Varying a minibinder against a bacterial SCP2 domain

The surface this binder covers is a mostly helical, methionine-rich patch on a bacterial SCP2 domain-containing protein. The binder, 94 residues long, meets it with its second, third and fifth helices. Every structure and every effect on binding described here is a computational prediction, not a measurement.

Target sequence: MSLKELFAGLQEKINSDPSKIAGIAATYQFCLSGEGGGDYNVVFADGTGQVNEGLADNANITIRMEAVDFLDLTTGKLDAMGAFMTGKLKVEGDMSLAMRLQGLLG

Starting binder: STAKERLIEFLANADPRHLARLVGFFAMFFHEKYMTSKQKRALKRLYRKLKKAQDNGVEDVSGLRKEFLKIVDEVTGLVPEDEVQEFLDIIKEQ

Computed backbone of the complex, before any changes:
């Protein structure tokens, strides 16, 4: 599964359950390195979320990890808290936003 | 009661099967501004031990819970009330 397919699926999840993103007004940046990597951002505003390719100008939070690890994270092969605690997943910016995203990715 | 007291009460009564996740959330939320390197290393060690206990079905983790609560007490002593309340609200929603 490619990052494009993964983020298209994330867009569908956001569209299908807007209650999980209610009250979120922020931009999440994902910087995914290594083979198959790329940059994606998700802009949450007014009860909606939009997935975009590339770098956002003003991300409130940035998630950094290797693309292969991110794929394992979203498929359940890698435990998210374990990845954070071991340094495989790095978070920069507003940590409260990172915790609000947990349910969306898991 | 204070947000710190309510947080400590919540964590003291939390399901032992969820403690590893709660250690991770606590570390993620407070690590940048309020923790020493020693406290970060201690939480990492606690996460590993609690995750292993969870994976093996071990229910008695009272010693590890006590270690966690001691770190929570130390760290939140320097944290503004509203930030502790924000964290508590987030983990209750999870």
């Amino acid at each position: 599964m490619s990052l494009k397919e993964l983020f298209a699926g994330l867009q569908e999840k956001i569209n299908s359950d807007p209650s999980k993103i209610a009250g979120i007004a922020a931009t999440y940046q994902f910087c995914l390195s290594g083979e198959g990597g790329g940059d994606y951002n998700v802009v949450f505003a007014d009860g909606t979320g939009q997935v975009n390719e590339g770098l956002a100008d003003n991300a409130n939070i940035t998630i950094r990890m290797e693309a292969v690890d991110f794929l394992d994270l979203t498929t359940g092969k890698l435990d998210a808290m374990g990845a954070f605690m071991t340094g495989k997943l790095k978070v920069e910016g507003d940590m409260s936003l990172a915790m609000r995203l947990q349910g969306l990715l898991g | 009661s204070t947000a710190k007291e309510r947080l400590i009460e919540f964590l003291a009564n939390a399901d032992p099967r969820h403690l590893a996740r709660l250690v991770g959330f606590f570390a993620m939320f407070f690590h940048e501004k309020y923790m020493t390197s020693k406290q970060k290393r201690a939480l990492k060690r606690l996460y590993r031990k609690l995750k292993k206990a969870q994976d093996n079905g071990v229910e008695d983790v009272s010693g590890l819970r006590k270690e966690f609560l001691k770190i929570v007490d130390e760290v939140t002593g320097l944290v503004p009330e509203d930030e502790v309340q924000e964290f508590l609200d987030i983990i209750k929603e999870q």

Each mutant is made from, and compared with, the best design so far, called the parent.

1. The binder's Met28, on helix 2, rests against the target's Met81, Phe84 and Ala98. Does M28L make the binder less sticky? No, it is predicted to become stickier, and this mutant becomes the parent. Leucine keeps those partners and adds the target's Val91, Met95 and Met99, although the binder's Tyr47 loses touch with Met81. Its branched, nonpolar end probably fills this hydrophobic pocket better than a slender methionine does.

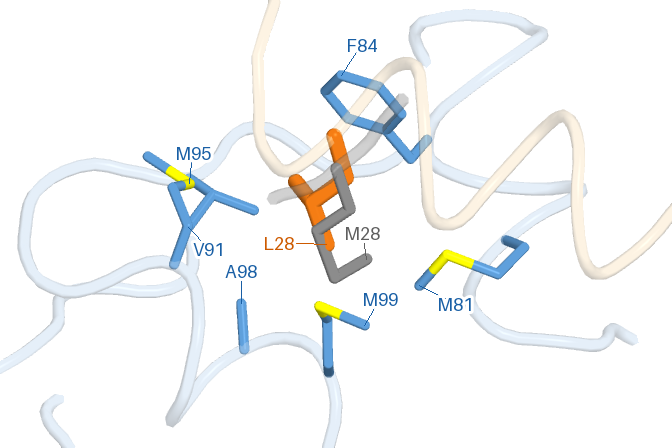
M28L with target Met81, Phe84, Val91, Met95, Ala98 and Met99, showing the old side chain in gray, the new one in orange and target residues in blue. Dashes in these pictures mark polar contacts in a single prediction; the discussion ignores those that don't recur across predictions.

2. L28A shortens the leucine that now spans that pocket. What is the expected outcome? Probably greatly diminished binding, so the parent stays. Alanine reaches only the target's Phe84 and Met95, while the binder's His31 and Ile90 lose target Met95 and Ser96, respectively. A lone methyl group likely leaves much of the pocket empty.

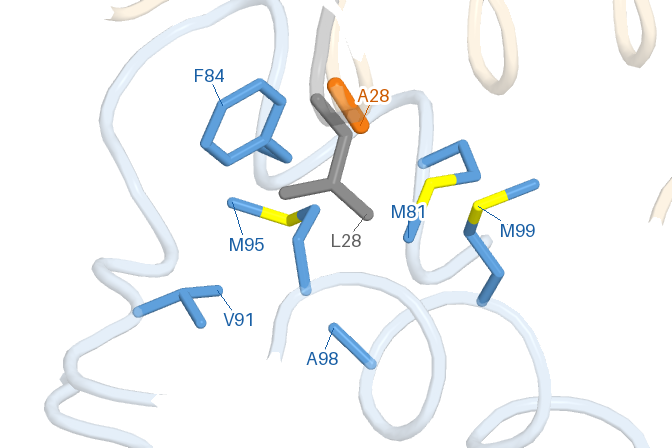
L28A with target Met81, Phe84, Val91, Met95, Ala98 and Met99.

3. L28Q puts an amide among the same leucine's nonpolar partners. Should it go into an affinity-maturation round? No, it is predicted to undermine binding severely. Glutamine holds on to only the target's Phe84, though the binder's Tyr47 regains target Met81. Length alone seems insufficient, presumably because burying an amide without hydrogen-bond partners is costly.

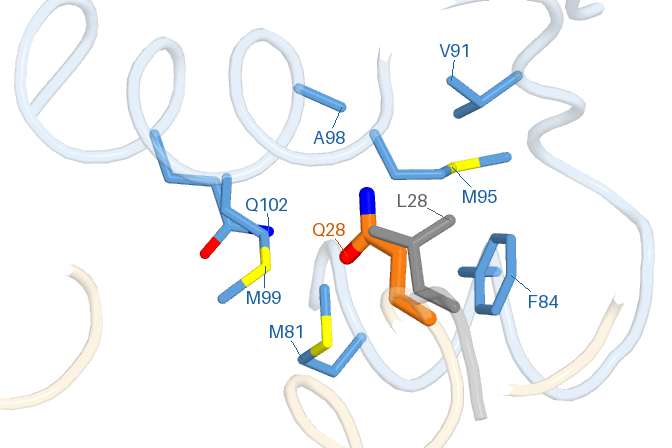
L28Q with target Met81, Phe84, Val91, Met95, Ala98, Met99 and Gln102.

4. G24Y/A27L/E32D changes helix 2, where Gly24 skims the target's Met81, Phe84 and Met85, Ala27 sits against Met85, and Glu32 grazes Val91 and Met95. Would this be a stronger or a weaker candidate? Weaker, by prediction, and it is dropped. Tyr24 presses on glycine's former neighbours and hydrogen-bonds to target Gln102, Leu27 adds target Phe84, and Asp32 makes no lasting contact. However, the binder's Phe25 and Leu28 both lose target Met81, and Leu28 also loses Met95. The added bulk may disturb the existing fit, but no single replacement can be blamed.

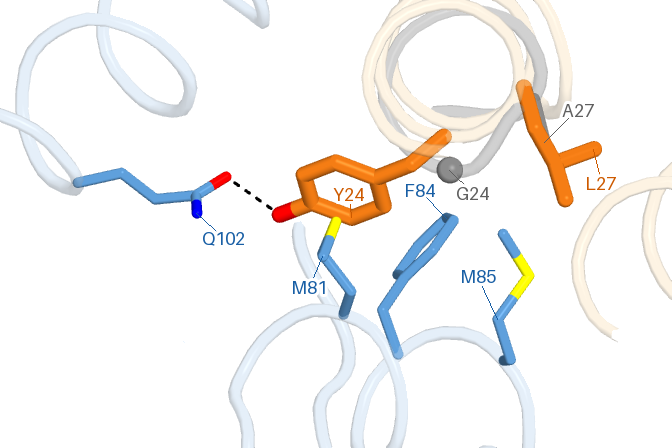
G24Y/A27L with target Met81, Phe84, Met85 and Gln102.

5. The binder's Phe25, on helix 2, lies against the target's Met81 and Met99. Is F25Q a favourable change for binding? Yes, the prediction is favourable, and F25Q joins M28L in the parent. Glutamine touches the same methionines, so the contacts do not explain the gain. Perhaps this position is partly exposed and suits a slimmer chain with a polar tip.

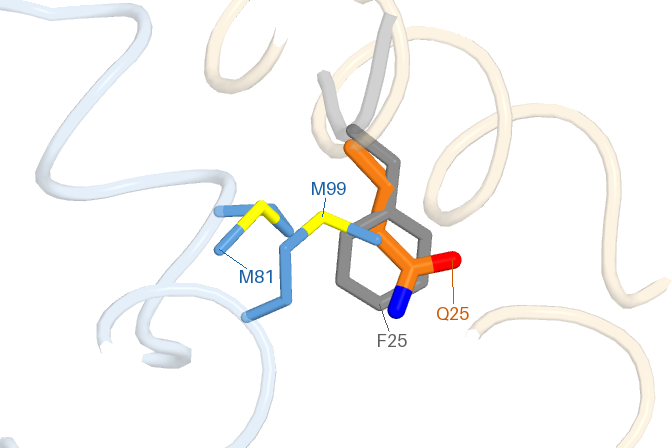
F25Q with target Met81 and Met99.

6. On the binder's helix 3, Lys44 leans on the target's Met85. Is the effect of K44R on affinity positive, negative or null? About null, as computed, so lysine stays. Arginine also meets Met85, probably because both residues offer a similar hydrocarbon stem below their positive charge.

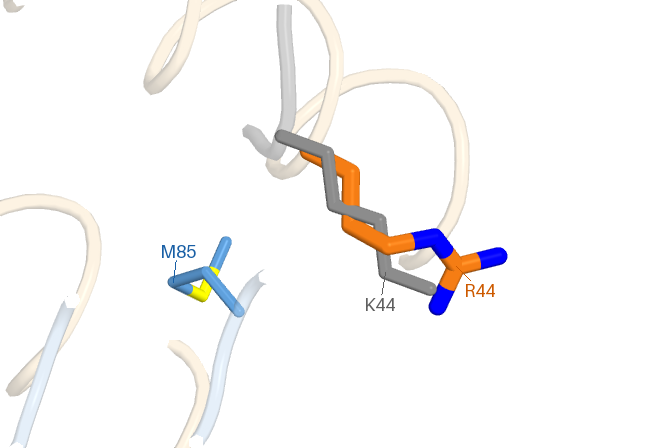
K44R with target Met85.

7. The binder's Phe29, on helix 2, covers the target's Met95, Ser96 and Met99. With F29Y, does the binder become less sticky? No, it is modelled as about equally sticky, and the parent is kept. Tyrosine has the same partners, suggesting that the ring does the work and the hydroxyl adds little.

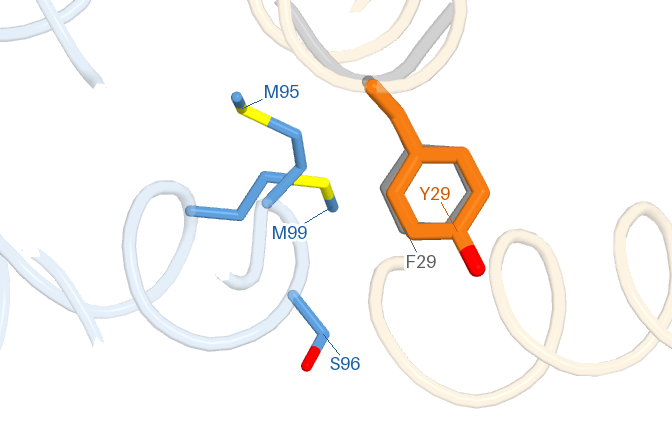
F29Y with target Met95, Ser96 and Met99.

8. L28R/F29M/H31N replaces the pocket leucine, the ring beside it, and His31, which contacts the target's Phe84 and Met95. What should we expect for binding? Probably a steep decline, and the mutant is set aside. It cannot be placed reliably on the target, so its contacts are unknown. A charged arginine in the oily pocket is a plausible cause, though the other replacements may contribute.

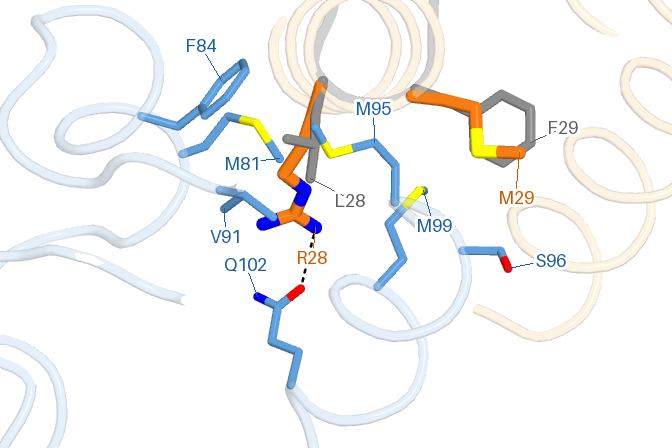
L28R/F29M with target Met81, Phe84, Val91, Met95, Ser96, Met99 and Gln102.

9. Q25Y/L28M/Q85E alters Gln25, which meets the target's Met81 and Met99, along with the pocket leucine and the binder's Gln85, a helix 5 residue with no stable target contact. Does this set belong in affinity maturation? No, it is expected to weaken binding. Tyr25 keeps the same partners and Glu85 gains none, while Met28 gives up target Val91 and Met95. This fits the earlier preferences for leucine and glutamine, without separating their effects.

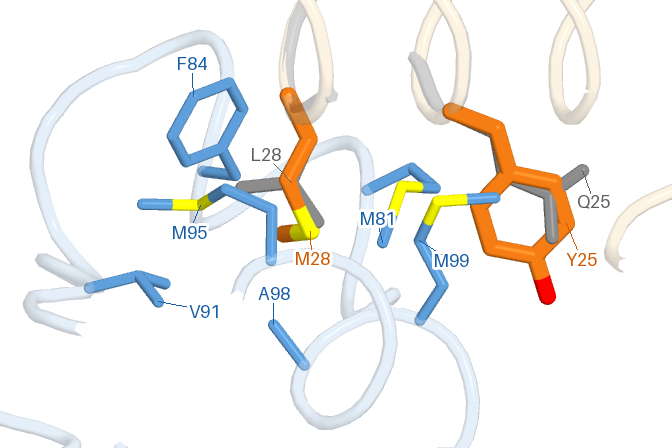
Q25Y/L28M with target Met81, Phe84, Val91, Met95, Ala98 and Met99.

10. Leu43, on the binder's helix 3, only brushes the target's Met85. Would L43W make a stronger or a weaker binder? Much weaker, the prediction says, so leucine remains. Tryptophan settles against Met85, but the binder's His31 loses target Met95. The large ring may nudge the interface out of alignment, although these small contact changes hardly explain so large a drop.

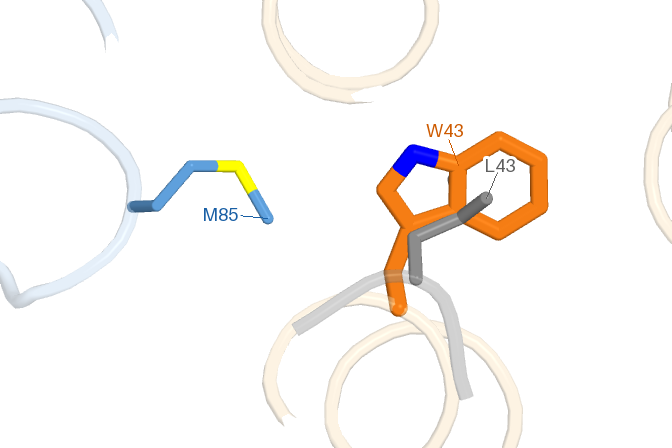
L43W with target Met85.

11. L28F/E86P/I90M changes the pocket leucine and two residues on helix 5: Glu86, near the target's similarly charged Asp94, and Ile90, which touches target Ser96 and Met99. Is the combination favourable? No, it is computed to be strongly unfavourable and is not kept. Phe28 retains all of leucine's partners, Pro86 has no persistent contact, and Met90 loses Ser96. Proline may disrupt the helix, or phenylalanine may crowd the pocket; this mutant cannot tell us which.

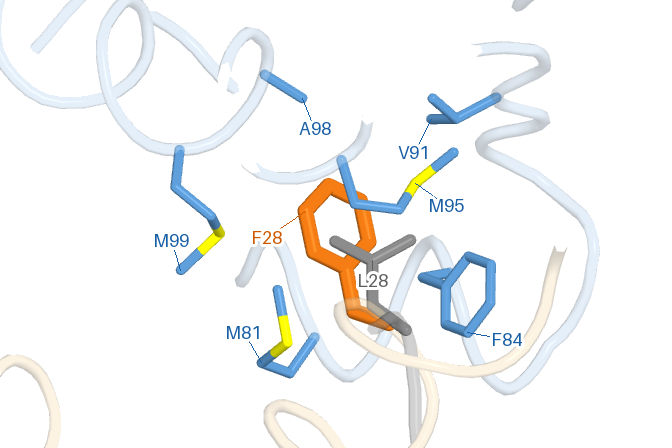
L28F with target Met81, Phe84, Val91, Met95, Ala98 and Met99.

12. G24I adds a side chain where the binder's Gly24 lies just within reach of target Met81, Phe84 and Met85. Is its effect on affinity positive, negative or null? Sharply negative in the model, and the parent stands. The binder shifts, with Ile24 only grazing target Met81 and Gln102. Its Gln25 and Leu28 lose Met81, its Ala27 moves from Met85 to Met81, and its Lys40 picks up Met85. A side chain that branches so near the backbone probably cannot fit this close approach.

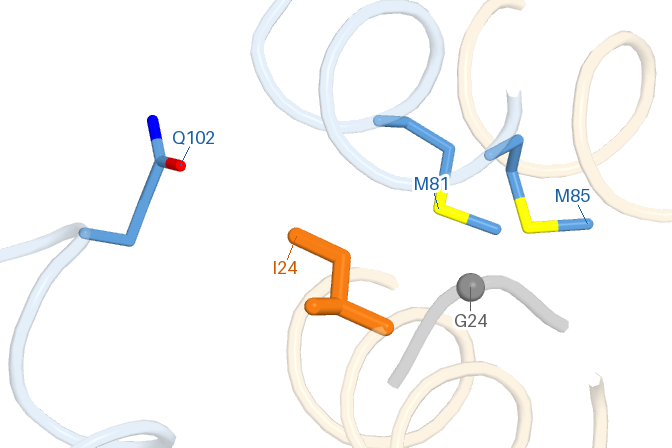
G24I with target Met81, Met85 and Gln102.

13. Arg21, on the binder's helix 2, makes glancing contact with the target's Met81. Does R21L cost any stickiness? No, predicted binding is about the same, and arginine is retained. Leucine sits more firmly against Met81, so extra nonpolar contact does not automatically bring a benefit.

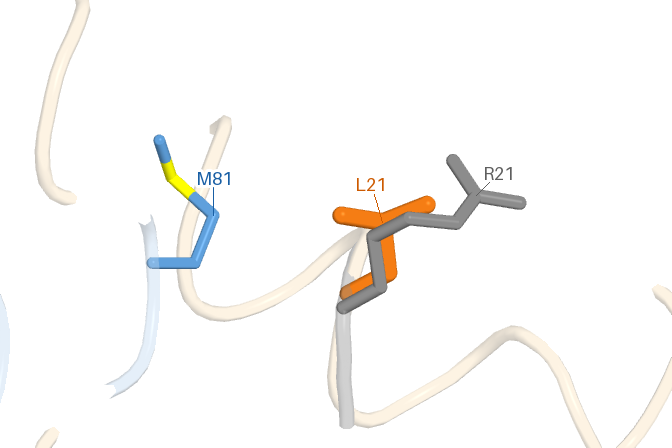
R21L with target Met81.

14. E86H removes the binder's negative charge near the target's Asp94. What is the expected binding outcome? Probably unchanged, so the parent carries on. Histidine lightly touches target Ser96. The repulsion it relieves seems to have cost little, perhaps because water screens the charges.

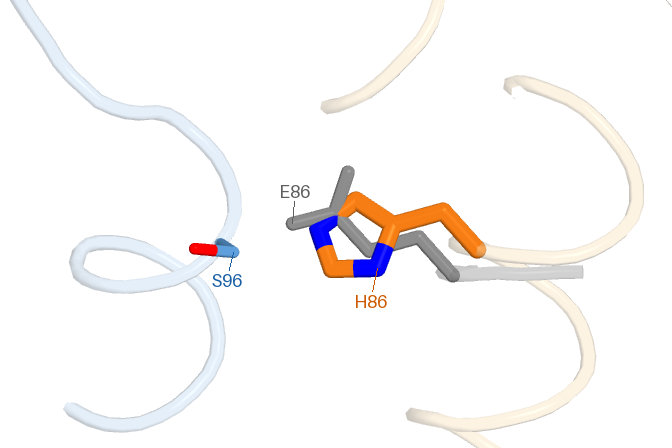
E86H with target Ser96.

15. D15E/G24A/I90D changes Asp15, a binder loop residue with no regular target contact; Gly24, which skims target Met81, Phe84 and Met85; and Ile90, which rests on target Ser96 and Met99. Should these go into affinity maturation? Yes, they are predicted to boost binding, and all three enter the parent. Ala24 nestles against Met81 and Met85, and Asp90 hydrogen-bonds to Ser96 while keeping Met99. The binder's Glu86 also hydrogen-bonds to Ser96, as its Phe29 loses that serine. A methyl group filling a narrow gap and the new polar bonds could both help, but neither is tested alone.

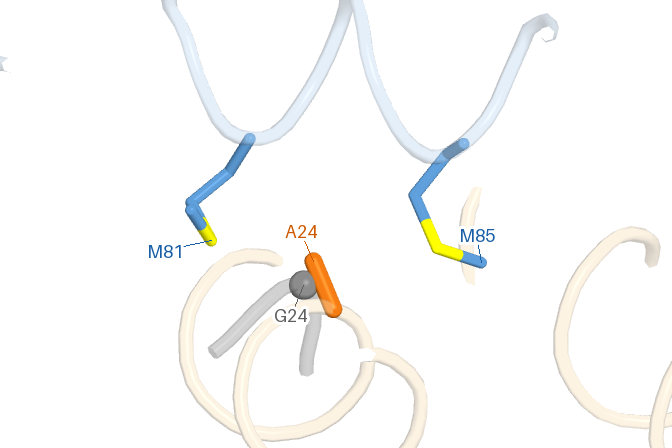
G24A with target Met81 and Met85.

16. In this parent, Ala27 touches target Met85, Phe29 touches target Met95, and Glu86 bonds to target Ser96. Would A27E/F29G/E86W be a stronger or a weaker candidate? Far weaker, as modelled, and it is discarded. Glu27 reaches target Phe84 and Met85, and Trp86 lies on target Ser96 and Met99, but Gly29 scarcely meets Met95. The binder's Leu28 loses Met95 too, and both hydrogen bonds to Ser96 disappear. Those losses, and glycine's tendency to loosen a helix, may share the blame.

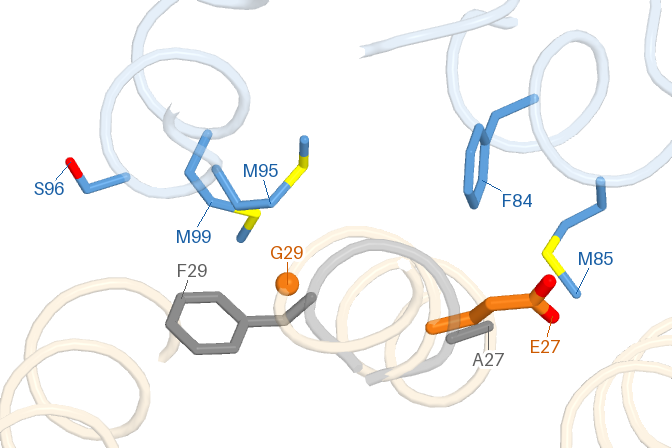
A27E/F29G with target Phe84, Met85, Met95, Ser96 and Met99.

The best design overall is mutant 15, which carries D15E/G24A/F25Q/M28L/I90D. It is predicted to bind far better than the starting design, and its interface is modelled with confidence.

Final binder: STAKERLIEFLANAEPRHLARLVAQFALFFHEKYMTSKQKRALKRLYRKLKKAQDNGVEDVSGLRKEFLKIVDEVTGLVPEDEVQEFLDDIKEQ

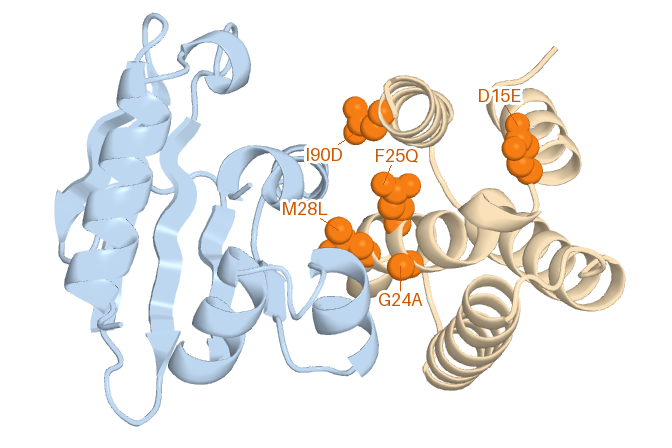
The whole final complex, with the target in pale blue, the binder in pale orange and side chains that differ from the start as orange spheres.

What does this target want from a binder? The predictions favor an interface centred on helix 2, with leucine at position 28 filling the pocket formed by the target's Met81, Phe84, Val91, Met95, Ala98 and Met99. Nearby, they favor a small residue at binder position 24 and glutamine over phenylalanine at 25, while either phenylalanine or tyrosine serves at 29. In the best design, the binder's Ala27, Lys44 and Tyr47 gather around target Met85, its His31 and Glu32 meet Met95, and its Phe87 meets Met99. The carboxylates at binder positions 86 and 90 hydrogen-bond to target Ser96, though their separate value is untested.

The predictions argue against a tiny or polar residue at position 28, isoleucine at 24 and tryptophan at 43. Proline at 86 and glycine at 29 are also suspect, but appear only in combinations. Throughout, bulk that gains new contacts while loosening Leu28's hold on the pocket is predicted to be a poor trade.